The target is a DUF6973 domain-containing protein from Bacteroidota: MNQSVEKSVLWAKKITDLHEQLAPNSCLEMQMDLHNNKIGRVIFVEHKLYQENQEIIISVLKEKIKTAGLISKPSEIENFNNEFVYLEEL

The starting binder is a nanobody: EVQLVESGGGVVQPGGSLRLSCAASGFSISGFELYWYRQAAGIERELIARITIDGSANYVDSVKGRFTISRDNSENTMYLQMNSLRAEDTGLYYCAAAEPREFTLRVKVYWGQGTLVTVSS

The predicted pose of the binder on its target:
């Protein structure tokens, strides 16, 4: 259990960080992606999602997305320390 | 046609109060997070307040305790109560509505045209 949790968290972090490095975005998009990946990792551990099936994991994420905040510049991320953030469509 | 229309701006003395309204048409605000921004001359537009779908509010430090954001889904309108106004609160105030979407990081945002608030003696 503990070793499996540690490996799952480390793997999710590595995949998430690599994706962002390999698919460079604007500065704002990069900072949003790094922030949301951090928030996702925190939620995964805090809600013990490593014990849950996919349906429950998706349900928790859907609830957390409801409080996500809109940002238009990097300095606004600090207003959403415990929440996902999103950007306006192009 | 989707619109957000701000109203309630005007000229007020320091220490005064104003209540801004943001009326939506062409969509229901009940599914949207709502925002107030302001833009002073020569400065980038800045976020000042956000209210979630369930009514939870966040404020930037410069307006905490003086401004109150609220929503009335039955009137399809959002409000900003501004108390203890200061000269630095002068600017064009915009409302925006953002629809959160599952597993996407880009959302549709509707913007208002802005209403002018001038705080001067």
């Amino acid at each position: 259990m503990n070793q499996s949790v540690e490996k799952s968290v480390l793997w999710a972090k590595k995949i998430t960080d690599l994706h962002e490095q390999l698919a460079p975005n604007s500065c704002l998009e990069m900072q949003m992606d790094l922030h949301n990946n951090k928030i996702g990792r925190v939620i995964f551990v805090e809600h013990k999602l490593y014990q849950e099936n996919q349906e429950i994991i998706i349900s928790v994420l859907k609830e957390k997305i409801k409080t996500a905040g809109l940002i238009s510049k990097p300095s606004e991320i600090e207003n959403f320390n415990n929440e996902f953030v999103y950007l306006e469509e192009l | 046609e989707v619109q957000l229309v701000e109203s309630g701006g005007g000229v007020v003395q320091p220490g005064g109060s104003l209540r801004l309204s943001c009326a939506a048409s062409g969509f229901s605000i009940s599914g949207f997070e709502l925002y107030w921004y302001r833009q002073a001359a020569g400065i980038e537009r800045e976020l000042i307040a956000r209210i979630t779908i369930d009514g939870s509010a966040n404020y930037v430090d410069s307006v905490k305790g003086r401004f109150t954001i609220s929503r009335d889904n039955s009137e399809n309108t959002m409000y900003l109560q501004m108390n203890s106004l200061r000269a630095e609160d002068t600017g064009l105030y915009y409302c925006a509505a953002a629809e959160p979407r599952e597993f996407t990081l880009r959302v549709k945002v509707y913007w208002g045209q802005g209403t002018l608030v001038t705080v001067s003696s």

The site spans target helices carrying Glu29, Met32 and Leu61 to Thr67, and loops around Leu70 and Tyr86 to Leu90. The nanobody's CDR3 loop pairs backbone to backbone with target Leu87 and Glu89, while CDR1, CDR2 and the framework add contacts. Every structure and outcome here comes from prediction, not measurement. Numbering is sequential along each chain rather than by an antibody scheme.

## Trial 1: Tyr35Leu, Arg50Ser

Q: Binder Tyr35 hydrogen-bonds to the backbone of target Leu70. Binder Arg50 bonds to the target's Thr67 and Ala68 backbone, touches Phe80 and forms a salt bridge with Glu83. Which binds more strongly, Tyr35Leu with Arg50Ser or the starting design?

A: The starting design, by a wide predicted margin. The variant cannot be placed reliably, perhaps because the shorter side chains cannot make those polar bonds.

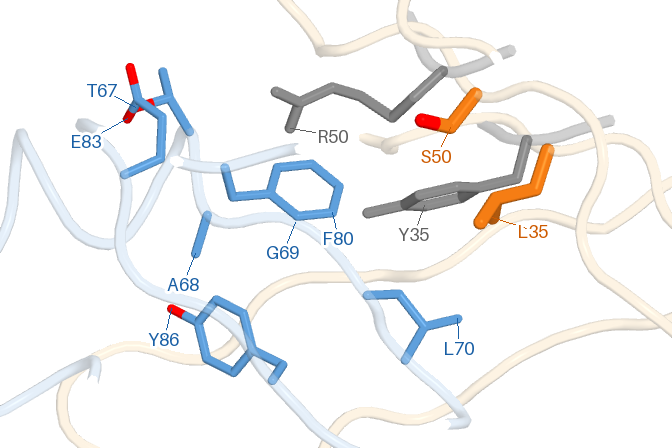
Arg50Ser and Tyr35Leu, with old side chains gray, new ones orange, and target residues including Thr67, Leu70 and Glu83 blue. These views use one predicted model apiece and draw its polar contacts as dashes; a bond that most other predictions lack is treated as absent in the text.

## Trial 2: Glu33Arg, Tyr35Trp, Arg101Lys

Q: Binder Glu33 hydrogen-bonds to target Tyr86, Tyr35 holds target Leu70, and Arg101 pairs with target Glu89. Are Glu33Arg, Tyr35Trp and Arg101Lys deleterious?

A: Yes, severely so in the prediction. No dependable binding arrangement emerges, so the charge reversal and the larger ring are only suspects.

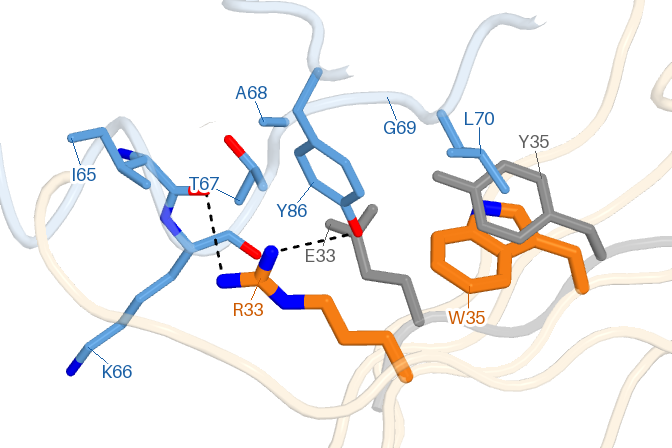
Glu33Arg and Tyr35Trp near target Thr67, Leu70 and Tyr86.

## Trial 3: Arg50His, Val109Ile

Q: Binder Arg50 pairs with target Glu83, and Val109 rests against target Leu70 and Glu88. Does binding go down after Arg50His and Val109Ile?

A: Yes, predicted binding falls steeply, and the binder's placement is uncertain. Both variants lacking Arg50 fare badly, suggesting that its reach and charge matter, though neither isolates it.

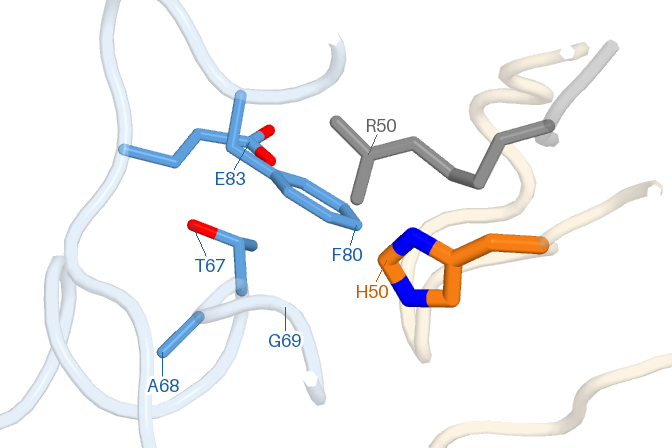
Arg50His beside target Thr67, Phe80 and Glu83.

## Trial 4: Pro100Leu, Val107Ala

Q: Binder Pro100 and Val107 both touch target Tyr86, and Val107 makes backbone bonds with target Leu87 and Glu89. How does Pro100Leu with Val107Ala rank against the running best?

A: The variant is predicted to bind more strongly, and both replacements carry forward. Leu100 reaches target Ile65, Ala107 keeps valine's contacts, and binder Tyr35 gains a hydrogen bond to target Tyr86. Leucine may bury more hydrophobic surface, while alanine may let the paired backbones settle comfortably.

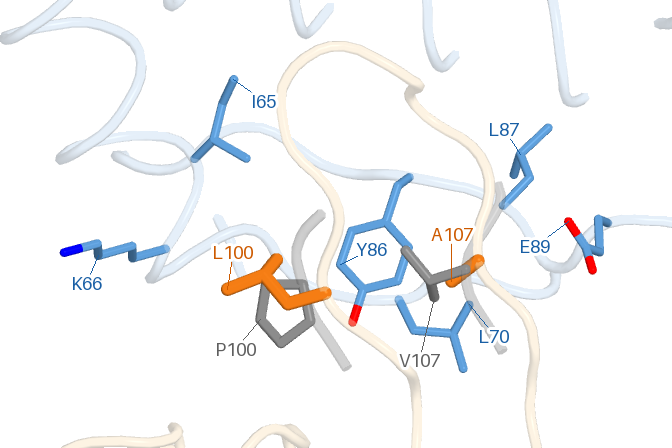
Val107Ala and Pro100Leu with target Ile65, Tyr86 and Leu87.

## Trial 5: Glu33Gln, Ala98Thr, Phe103Leu

Q: Binder Glu33 and Ala98 contact target Tyr86, while Phe103 lies against target Lys62 and Ile65. Do Glu33Gln, Ala98Thr and Phe103Leu harm binding?

A: No, they are predicted to be about neutral, and the running best stays. Gln33 bonds to the target backbone at Lys66 and Ala68, but Thr98 finds no lasting partner and Leu103 retains only target Ile65. Gains and losses may cancel.

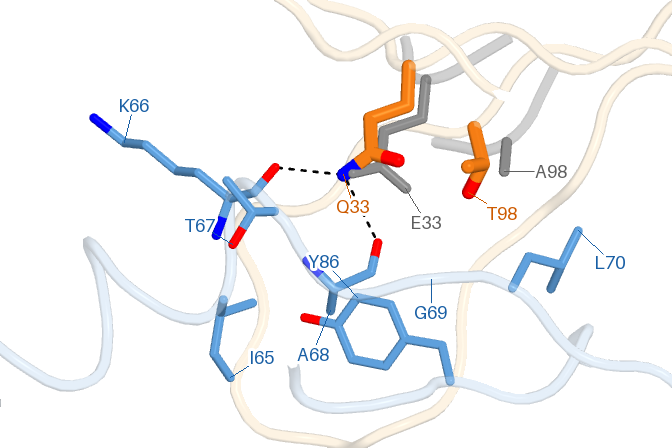
Glu33Gln and Ala98Thr near target Lys66, Ala68 and Tyr86.

## Trial 6: Glu99Arg, Phe103Leu, Leu105Thr

Q: Binder Glu99 has no stable contact, Phe103 meets target Lys62 and Ile65, and Leu105 touches target Leu18 and Met32. Does binding drop with Glu99Arg, Phe103Leu and Leu105Thr?

A: No, predicted binding rises, and all three join the running best. Arg99 grazes target Tyr86, and Leu103 nestles against target Leu61, Lys62 and Ile65. Thr105 gives up target Leu18 but keeps Met32 and a backbone bond to Leu87. Binder Glu33 and Tyr35 lose their bonds to target Tyr86. A closer fit along the helix may outweigh that, though no single replacement can take the credit.

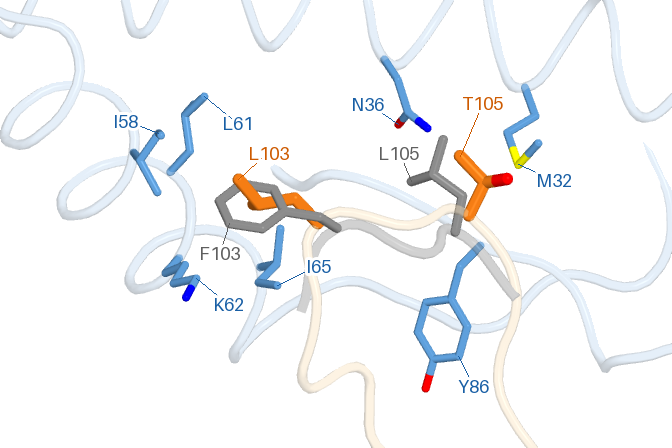
Leu105Thr and Phe103Leu with target Met32, Leu61, Lys62 and Ile65.

## Trial 7: Leu100Gln, Leu103Phe

Q: Binder Leu100 now touches target Ile65 and Tyr86, and Leu103 covers target Leu61, Lys62 and Ile65. Which is stronger, Leu100Gln with Leu103Phe or the running best?

A: The running best is predicted to bind more strongly. Both new residues keep the same partners, so contacts alone do not explain this. Polar glutamine may suit the hydrophobic patch less well.

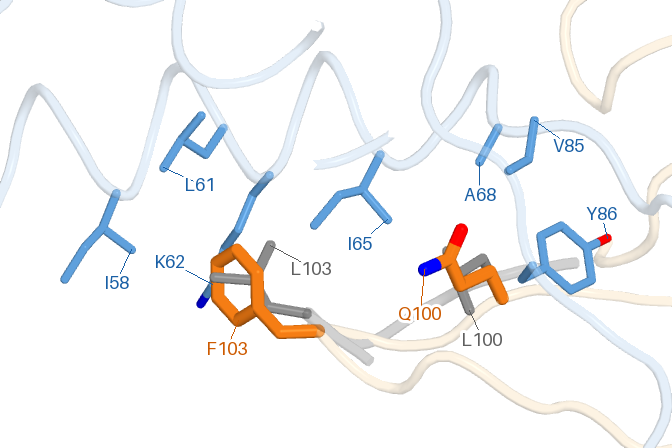
Leu103Phe and Leu100Gln against target Leu61, Ile65 and Tyr86.

## Trial 8: Arg99Tyr, Ala107Lys

Q: Binder Arg99 skims target Tyr86, and Ala107 sits against that residue within the backbone pairing. Are Arg99Tyr and Ala107Lys damaging?

A: Yes, the computed loss is large. Tyr99 makes no steady contact, while Lys107 preserves alanine's. The contacts offer no clear cause, but a long, charged side chain may fit poorly at 107.

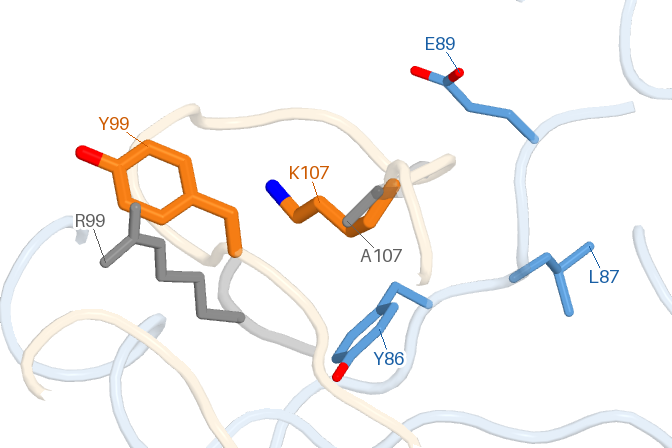
Ala107Lys and Arg99Tyr near target Tyr86, Leu87 and Glu89.

## Trial 9: Arg99Tyr, Arg101His, Arg106Tyr

Q: Binder Arg99 and Arg101 only brush the target, whereas Arg106 forms a salt bridge with target Glu29 and lies along Leu87 to Leu90. Does binding fall after Arg99Tyr, Arg101His and Arg106Tyr?

A: Yes, modelled binding falls. Tyr99 and His101 hold no contacts. Tyr106 hydrogen-bonds to target Glu29 but loses Leu90 and a bond to the Glu88 backbone. Giving up positive charge beside this acidic patch is a plausible cost.

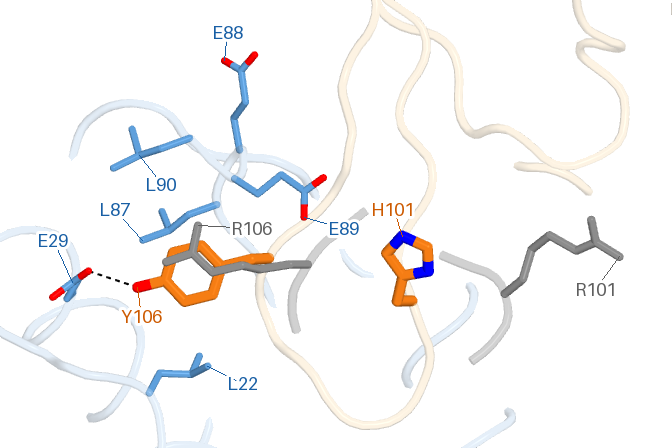
Arg106Tyr and Arg101His with target Glu29, Glu88, Glu89 and Leu90.

## Trial 10: Leu100Thr, Arg106Thr, Ala107Val

Q: Binder Leu100 reaches target Ile65, Arg106 pairs with target Glu29, and Ala107 touches target Tyr86. How do Leu100Thr, Arg106Thr and Ala107Val compare with the running best?

A: The running best is predicted to be far stronger. Val107 keeps alanine's contacts, but Thr100 loses target Ile65, and Thr106 loses target Glu29, Glu88 and Leu90. Both threonines probably lack the reach and chemistry of their predecessors.

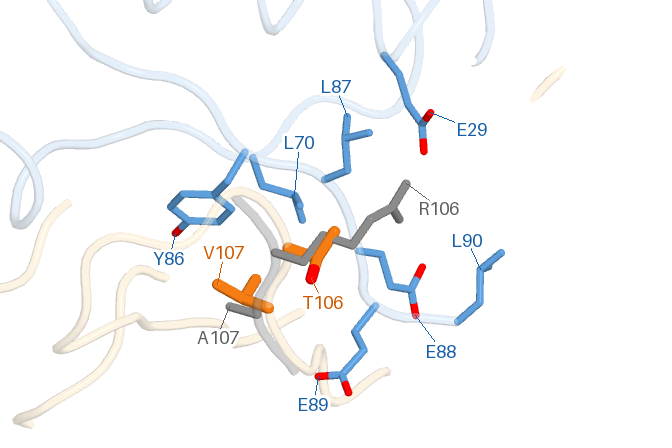
Arg106Thr and Ala107Val near target Glu29 and Tyr86 to Leu90.

## Trial 11: Glu33Phe, Leu103Arg

Q: Binder Glu33 now leans on target Thr67, and Leu103 on target Leu61, Lys62 and Ile65. Are Glu33Phe and Leu103Arg deleterious?

A: Yes, binding is expected to be much weaker. Phe33 touches target Lys66 instead, Arg103 has no firm contact, and binder Leu100 loses target Ile65. Arginine is likely a poor match for a hydrophobic patch bordered by lysine.

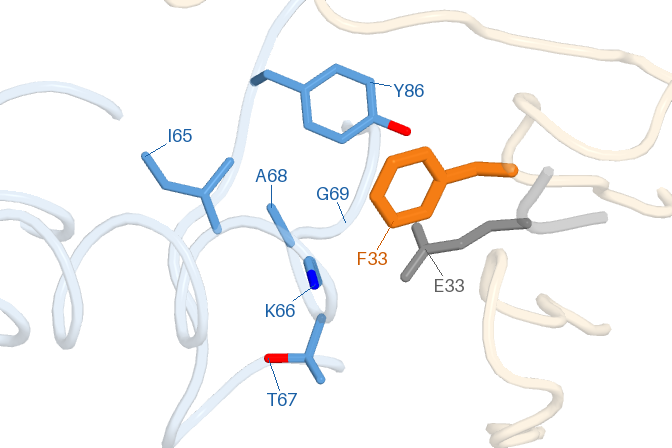
Glu33Phe beside target Lys66, Thr67 and Tyr86.

## Trial 12: Arg101Lys, Lys108Arg

Q: Binder Arg101 scarcely reaches target Ile65, and Lys108 just grazes target Glu89. Does binding decline with Arg101Lys and Lys108Arg?

A: No, predicted binding stays roughly level, and neither is kept. Lys101 remains peripheral, while Arg108 gains a salt bridge with target Glu89. That pairing may add little because water competes for both charges.

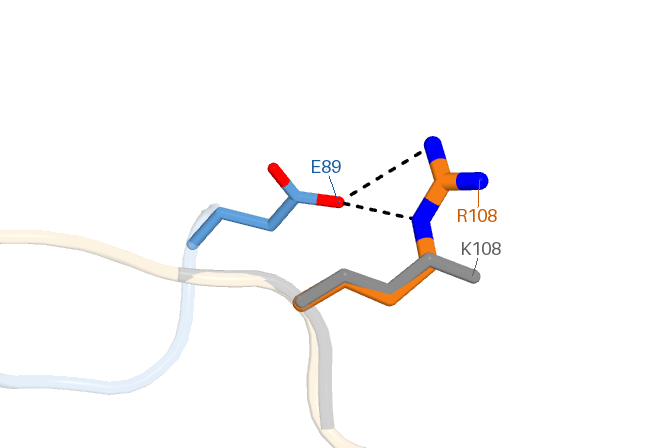
Lys108Arg beside target Glu89.

## Trial 13: Tyr35Leu, Leu100Glu, Thr105Ile

Q: Binder Tyr35 holds target Leu70, Leu100 spans target Ile65 and Tyr86, and Thr105 meets target Met32. Which binds better, the running best or Tyr35Leu with Leu100Glu and Thr105Ile?

A: The prediction heavily favors the running best. Ile105 keeps threonine's contacts, but the binder shifts, Leu35 disengages, and Glu100 merely brushes target Lys66. Losing the tyrosine anchor and bringing charge to a hydrophobic patch could both contribute.

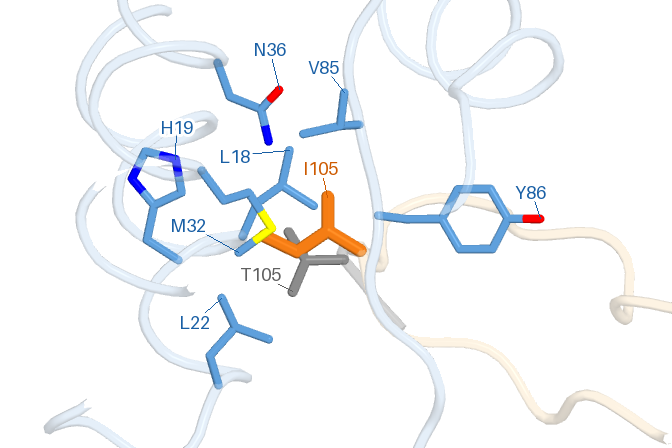
Thr105Ile among target Leu18, Met32 and Asn36.

## Trial 14: Tyr59Leu, Ala107His

Q: Binder Tyr59 hardly reaches target Asn79, and Ala107 lies against target Tyr86. Do Tyr59Leu and Ala107His hurt binding?

A: Yes, the predicted penalty is large. Leu59 has no stable partner. His107 keeps the backbone bonds, but binder Leu103 loses target Leu61 and Lys62, hinting that bulk at 107 disturbs the rest of CDR3.

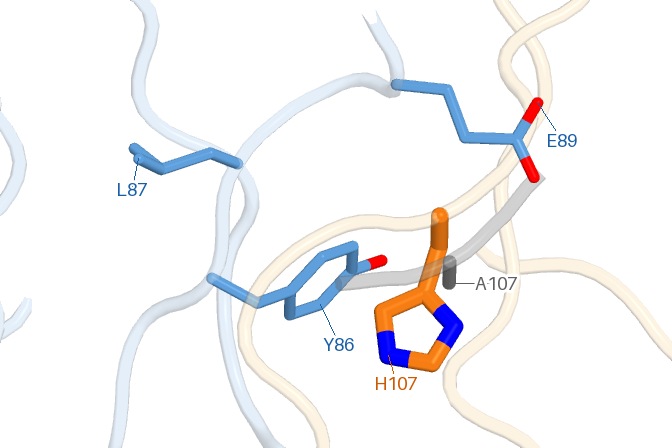
Ala107His with target Tyr86, Leu87 and Glu89.

## Trial 15: Glu33Gln, Ala98Thr

Q: Binder Glu33 touches target Thr67, and Ala98 touches target Tyr86. Does binding go down after Glu33Gln and Ala98Thr?

A: No, predicted binding goes up, and both enter the running best. Gln33 keeps target Thr67 and bonds to the Ala68 backbone. Thr98 contacts target Leu70 and Tyr86, hydrogen-bonding to the latter. Both new side chains can donate hydrogen bonds, which may explain the gain. The variant in trial 5 has this pair too, but lacks Arg99 and Thr105, so the benefit seems to depend on the surrounding loop.

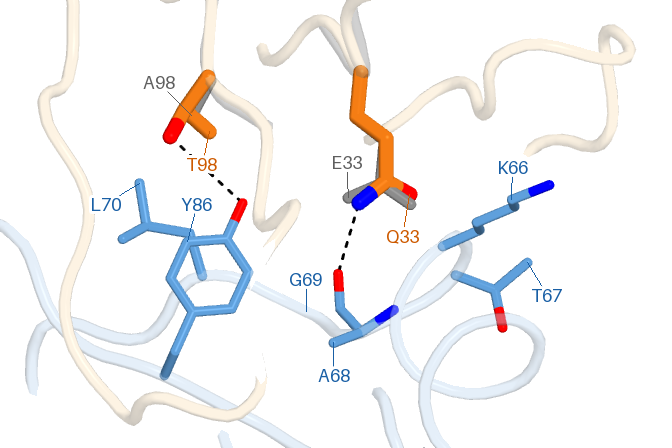
Glu33Gln and Ala98Thr with target Thr67, Ala68, Leu70 and Tyr86.

## Trial 16: Thr98Ala, Leu100Val, Thr105Leu

Q: Binder Thr98 bonds to target Tyr86, Leu100 covers target Ile65 and Tyr86, and Thr105 touches target Met32. How do Thr98Ala, Leu100Val and Thr105Leu rank against the running best?

A: The running best is computed to bind far more strongly. Val100 keeps leucine's partners, but Ala98 only skims target Leu70, and Leu105 loses target Met32 while retaining its backbone bond. Contacts also slip elsewhere, suggesting a looser overall fit.

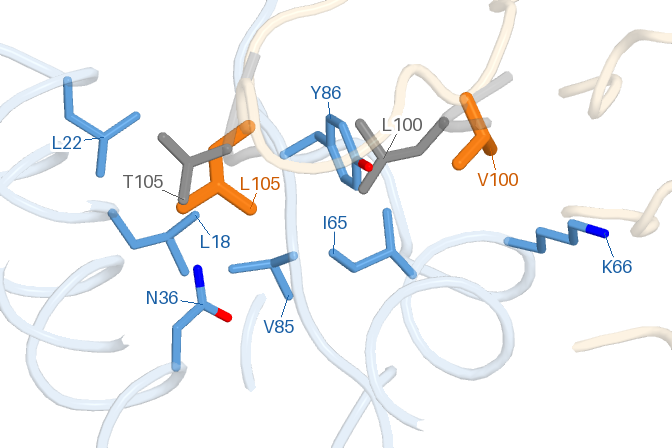
Thr105Leu and Leu100Val near target Leu18, Asn36, Ile65 and Tyr86.

## What this target wants

The best design comes from trial 15 and is predicted to bind far more strongly than the start, with a confidently modelled interface. It carries Glu33Gln, Ala98Thr, Glu99Arg, Pro100Leu, Phe103Leu, Leu105Thr and Val107Ala.

Its sequence is: EVQLVESGGGVVQPGGSLRLSCAASGFSISGFQLYWYRQAAGIERELIARITIDGSANYVDSVKGRFTISRDNSENTMYLQMNSLRAEDTGLYYCAATRLRELTTRAKVYWGQGTLVTVSS

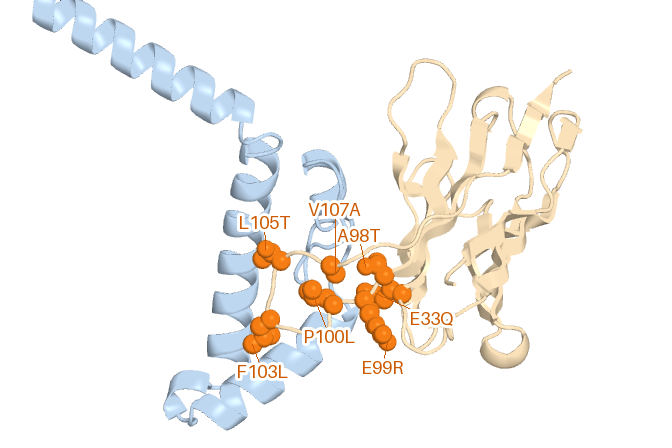
The final complex, with the target pale blue, the binder pale orange, and side chains that differ from the start as orange spheres.

Because replacements always come in groups, preferences at single positions are inferences. The predictions favor a CDR3 that pairs its backbone with target Leu87 and Glu89 through compact residues, Thr105 and Ala107. Between them, binder Arg106 offers a long, positive side chain to target Glu29. Leucines at binder positions 100 and 103 cover the hydrophobic surface around target Ile65.

Around the target loop at Ala68 and Leu70, the predictions favor hydrogen-bond donors: binder Gln33, Tyr35 and Thr98, along with Arg50, which also pairs with target Glu83. Binder framework residues Glu44, Arg45, Leu47 and Trp111 add contacts but are untested, while exchanging lysine and arginine at 101 and 108 appears tolerated.

The predictions disfavor designs that replace binder Tyr35, Arg50 or Arg106, put polar or charged residues at 100 or 103, or enlarge the side chains at 105 and 107.